Swapping side chains on a nanobody against a Parvibaculum reductase domain

The target was the reductase C-terminal domain-containing protein from Parvibaculum sp.

Target sequence: MPWFWSDQYDLKLQIVGLSAGYDEVVVRGDPENERSFAVFYLKDGVMIASDAVNRAPEHMMSRRLIAAKAKIPAAKLADESINMKDMAE

Starting nanobody, numbered sequentially along the chain: QVQLQESGGGLVQAGGSLRLSCAASGTSSFIIEMGWYRQAPGKEREFVATILLFGGEDYADSVKGRFTISRDNAKNTVYLQMNSLKPEDTAVYYCAVDQAKGYVRRLGFDYWGQGTQVTVSS

Nothing here rests on binding measurements, as every structure and outcome was computed.

The first variant carried D98Q in the binder's CDR3, where the aspartate had no steady contact with the target. Predicted affinity rose, and this variant became the reference. The glutamine had no steady contact either, but binder F30 picked up target V27 and V39 and a backbone hydrogen bond to target E32. Removing a charge may have let the loops settle differently, though the contacts did not establish a cause.

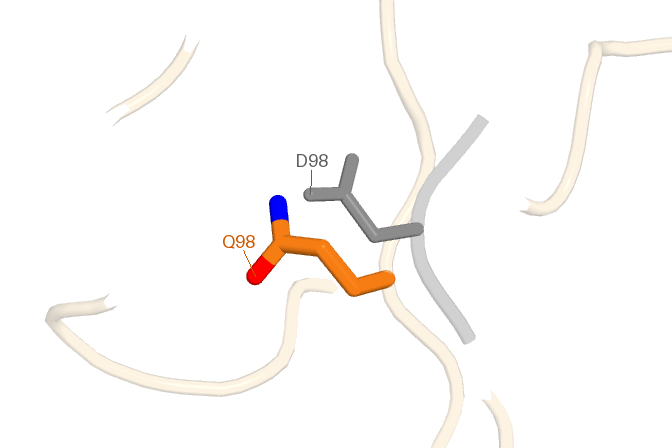
D98Q, with no target residue near enough to draw; close-ups show old side chains in gray, new ones in orange and target residues in blue. In every panel, a dashed line is a polar contact in that particular model; some don't hold up in repeat predictions, and the text doesn't count them.

Next, L52K in CDR2 was paired with Y103V in CDR3. The leucine had rested against target Y22 and Y41, and the tyrosine against target V26, A74 and A75. The pair was inferior by the score and was dropped. K52 formed a salt bridge with target D51 and touched S19 and Y41, but left Y22; V103 traded target A75 for E24. The pose also shifted. The salt bridge apparently did not repay the disturbed packing, although neither swap could be blamed alone.

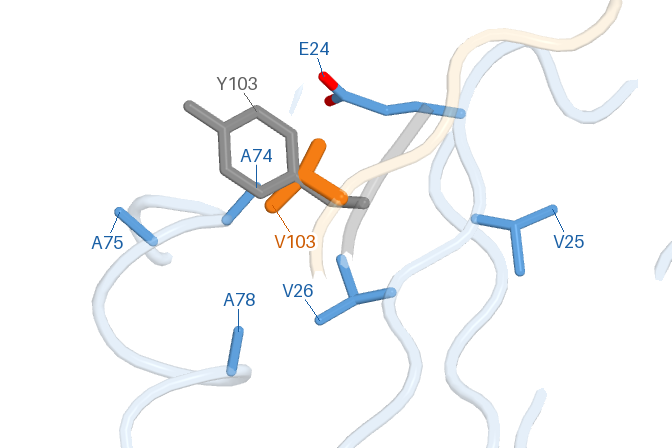
Y103V beside target E24, V26, A74 and A75.

D58E lengthened an acidic CDR2 side chain that had made no lasting contact. This variant was expected to be a stronger binder and replaced the reference. E58 lay against target A20 and hydrogen-bonded to the backbone of G21. One extra methylene probably brought the carboxylate within reach of that target loop.

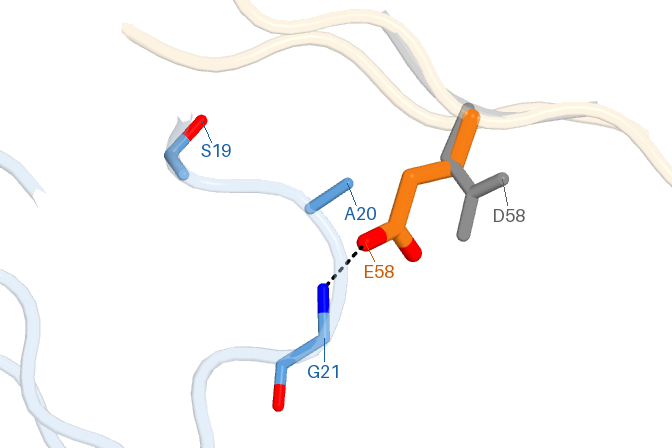
D58E with target S19, A20 and G21.

A100I and G102R came together in CDR3. The alanine had only grazed target V25 and V27, while the glycine made a backbone-to-backbone hydrogen bond with V27. The result was a predicted gain, and both swaps were carried forward. I100 settled against target V27, and R102 kept the backbone bond while reaching target A78. Larger side chains plausibly covered more nonpolar surface, despite binder F30 and I32 leaving target V39, but the credit could not be divided.

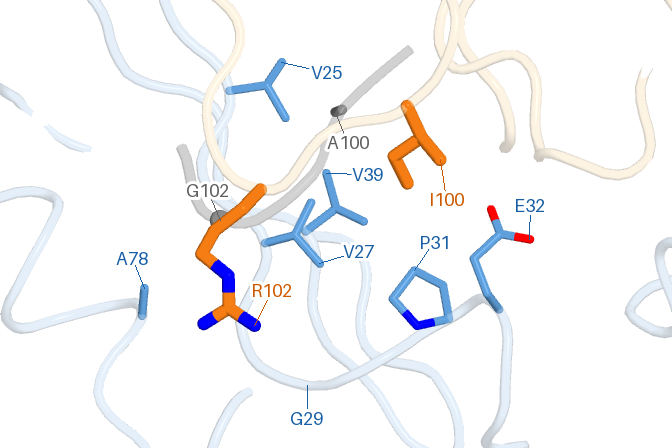
G102R and A100I near target V25, V27 and A78.

R106K exchanged one positive residue for another in CDR3. The arginine had lain along target Y22 and D23, hydrogen-bonding to the backbone of Y22 and pairing its own backbone with that of D23. Predicted affinity fell sharply. Lysine preserved all of this except the bond to Y22. Charge alone was therefore insufficient, and the reach and hydrogen-bonding geometry of arginine's guanidinium group probably mattered.

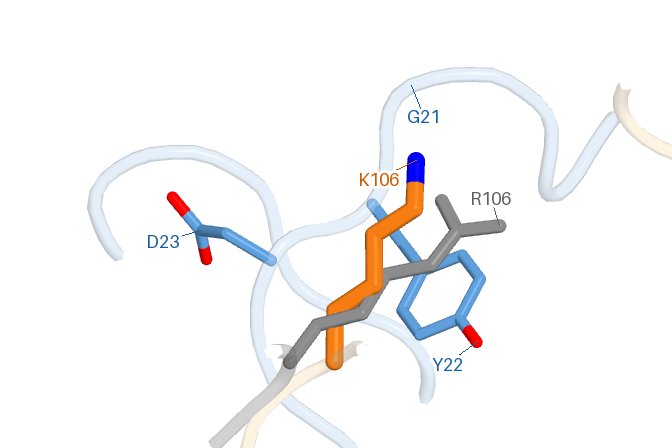
R106K with target G21, Y22 and D23.

Another variant combined S29Y in CDR1, where the serine had brushed target E32, with R106W, replacing the arginine bonded to target Y22 and D23. It was far inferior by the score. Y29 merely skimmed target P2. W106 still touched Y22 but made neither hydrogen bond, and binder E58 lost its hold on target A20 and G21. Losing the arginine was a likely cause, given the lysine result, though Y29 may have contributed.

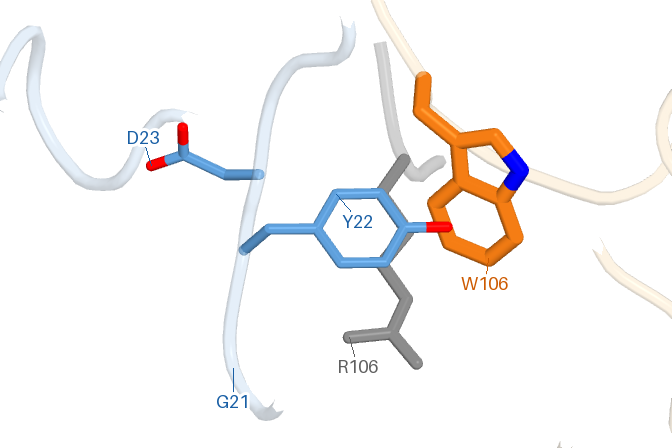
R106W with target G21, Y22 and D23.

Y103M replaced the CDR3 tyrosine, which by now spanned target V26 and the helix residues A74, A75 and A78. A large predicted loss followed. Methionine retained only V26 and A74. A flexible, narrow chain seemed unable to cover the patch as a broad aromatic ring had.

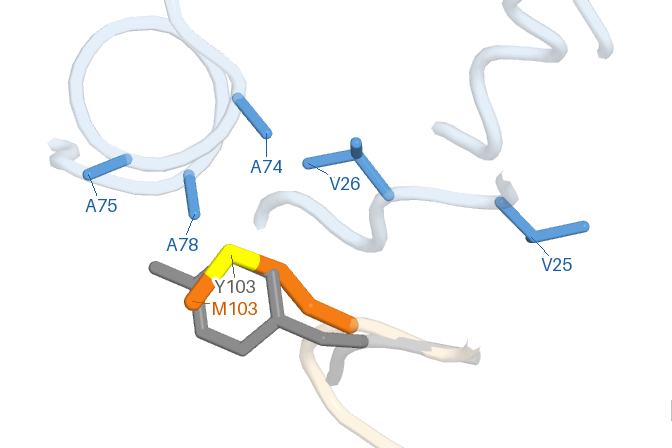
Y103M with target V26, A74, A75 and A78.

In CDR2, L53H changed a leucine with no consistent target contact. The variant was expected to be a weaker binder. H53 met target W5, while the binder's framework residue N73 lost contact with that tryptophan and binder F30 left target P2. The histidine may simply have displaced an existing contact, but with other contacts gained too, the explanation remained uncertain.

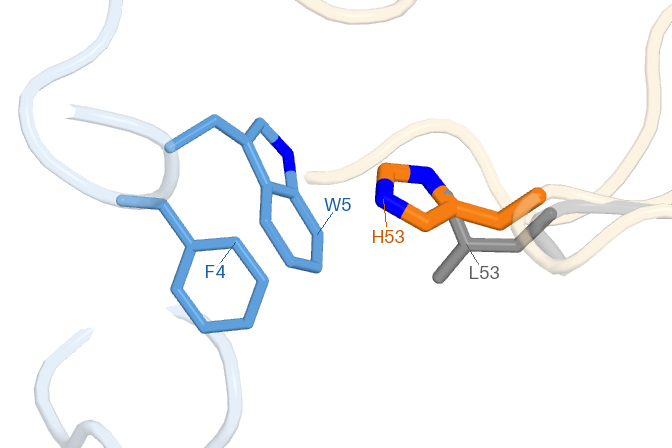
L53H near target F4 and W5.

S29R put a long, positive side chain where the CDR1 serine had lightly touched target E32. Predicted affinity was essentially unchanged, so the reference stayed. R29 did lie against E32 and formed a salt bridge with it. Such pairs can yield little when exposed, because both charges give up water and mobility, and that may have applied here.

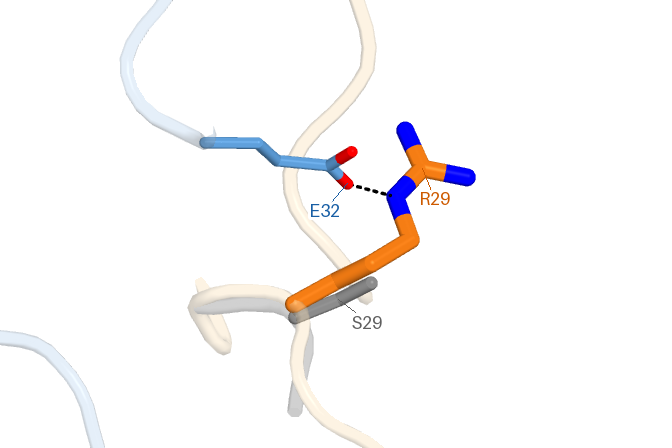
S29R with target E32.

L52H altered the CDR2 leucine lying against target Y22 and Y41. This design was far inferior by the score. Histidine touched both tyrosines as well, although binder F30 lost target P2 and binder R102 lost target A78. The local contacts did not explain the drop; possibly a polar ring suited this spot less well than a nonpolar chain.

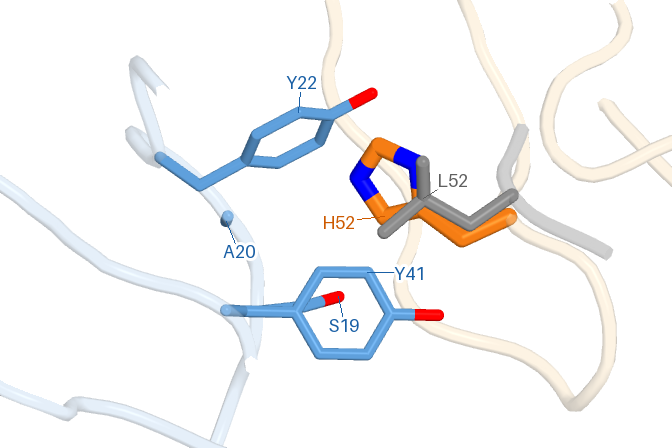
L52H with target Y22 and Y41.

S29Y and Y103V were then combined, replacing the serine at the fringe of target E32 and the tyrosine covering target V26, A74, A75 and A78. Predicted affinity fell. Y29 leaned on E32 and binder R105 gained a salt bridge with target E24, but V103 touched only E24 and A74. Reduced coverage at position 103 was again a plausible cause, though the contacts left unclear why this pair suffered less than Y103M alone.

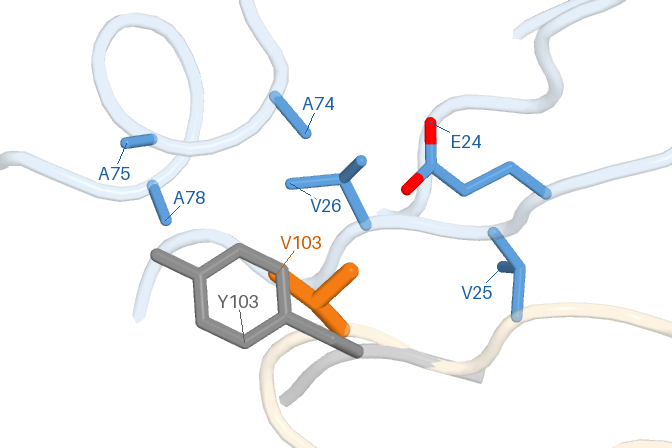
Y103V with target E24, V26, A74, A75 and A78.

F54W in CDR2 was tried with R105H in CDR3. The phenylalanine had sat among target F4, L13, F37, D51 and V53, whereas the arginine had scarcely reached target D23. The variant was expected to be a much weaker binder. W54 gained target I15 but lost F4 and F37, H105 touched target E24, and binder R106 lost its hydrogen bond to the backbone of target Y22. Either an oversized ring or a disturbance next to R106 could have been responsible.

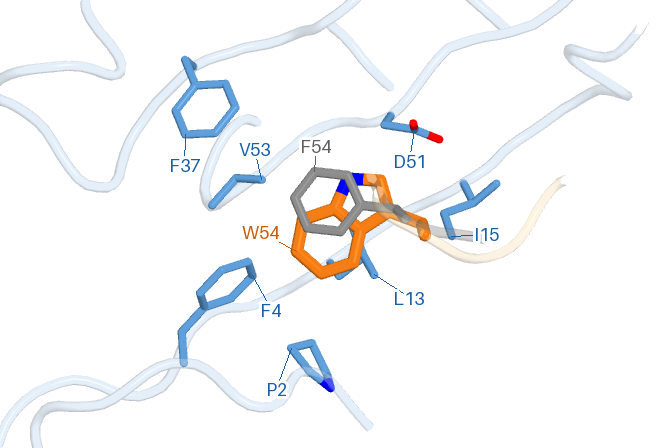
F54W among target F4, L13, I15, F37, D51 and V53.

Two CDR2 swaps, F54T and E58S, shortened both the phenylalanine in that mostly hydrophobic patch and the glutamate touching target A20 and G21. The predicted loss was large. The binder could not be placed reliably on the target, so no new contacts could be read. Removing two footholds at once was the likely reason, with their shares unknown.

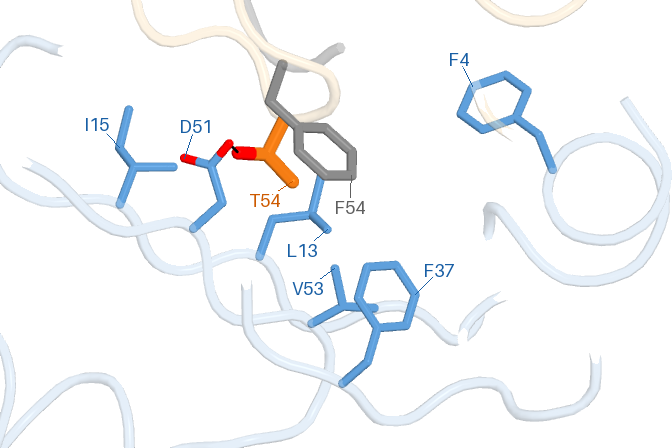
F54T with target F4, L13, F37, D51 and V53.

G56I added a branched side chain to a CDR2 glycine that had just grazed target S19. Predicted affinity fell steeply. The isoleucine made only glancing contact with target S19 and A20, while binder E33 lost its packing against target Y22 and binder E58 left A20. Glycine allows backbone angles that isoleucine resists, so the loop may have needed that freedom or lacked room for the bulk.

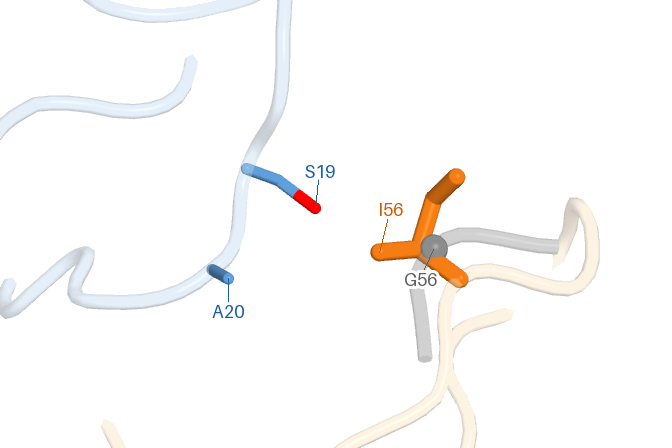
G56I near target S19 and A20.

L52Y placed an aromatic ring at the CDR2 leucine that touched target Y22 and Y41. This variant was far inferior by the score. Y52 kept Y22 but exchanged Y41 for target S19 and A20, and binder E58 lost its hydrogen bond to target G21. Lysine, histidine and tyrosine each brought a polar group here, suggesting that the site preferred a compact, purely nonpolar side chain.

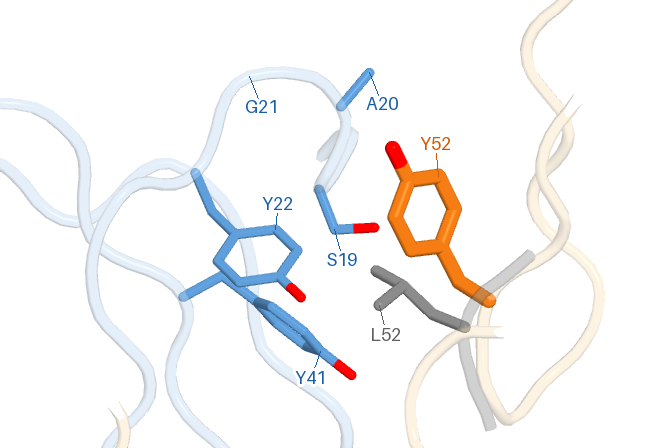
L52Y with target S19, A20, G21, Y22 and Y41.

F30I in CDR1 was paired with V104L in CDR3. The phenylalanine had contacted target P2, F4 and P31, and the valine had made a backbone-to-backbone hydrogen bond with target V25. Predicted affinity rose, and the variant became the reference. I30 kept all three contacts and made a backbone hydrogen bond to target E32. L104 kept its bond and added side-chain contact with V25, while binder R106 gained another hydrogen bond to target Y22. A closer fit at either position could have explained the gain.

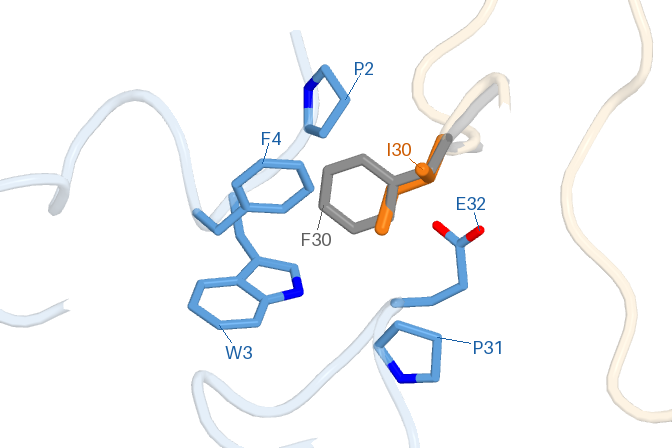
F30I with target P2, F4, P31 and E32.

That variant was the best overall. It carried F30I, D58E, D98Q, A100I, G102R and V104L, had a confidently modelled interface, and was expected to be a much stronger binder than the starting nanobody.

Final sequence: QVQLQESGGGLVQAGGSLRLSCAASGTSSIIIEMGWYRQAPGKEREFVATILLFGGEEYADSVKGRFTISRDNAKNTVYLQMNSLKPEDTAVYYCAVQQIKRYLRRLGFDYWGQGTQVTVSS

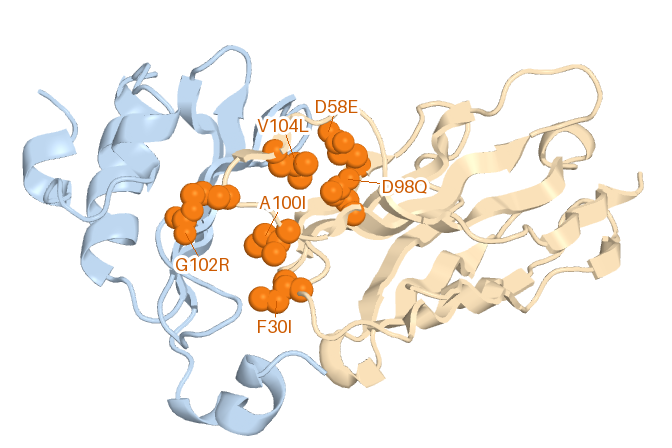
The final complex, with the target pale blue, the binder pale orange and the side chains changed from the start as orange spheres.

The predictions favored a CDR3 running along the target's D23 to V27 strand, with binder positions 102, 104 and 106 making backbone hydrogen bonds to target V27, V25 and D23. They favored arginine at 106 for bonding to target Y22, and tyrosine at 103 for spanning the strand and the neighboring helix. Binder I100, R102, L104 and I30 belonged to favorable pairs, though none was tested alone.

In CDR2, the predictions favored leucine at 52 against target Y22 and Y41, glycine at 56, and glutamate at 58, long enough to reach target G21. Phenylalanine at 54, against target L13, D51 and V53, also appeared worth keeping, although it was only replaced in double swaps. Away from the direct contacts, neutral glutamine was preferred to aspartate at binder position 98. The changes to avoid were polar groups at 52, histidine at 53, bulk at 56, smaller side chains at 103 and the loss of arginine at 106. New salt bridges brought no predicted gain in the variants that formed them.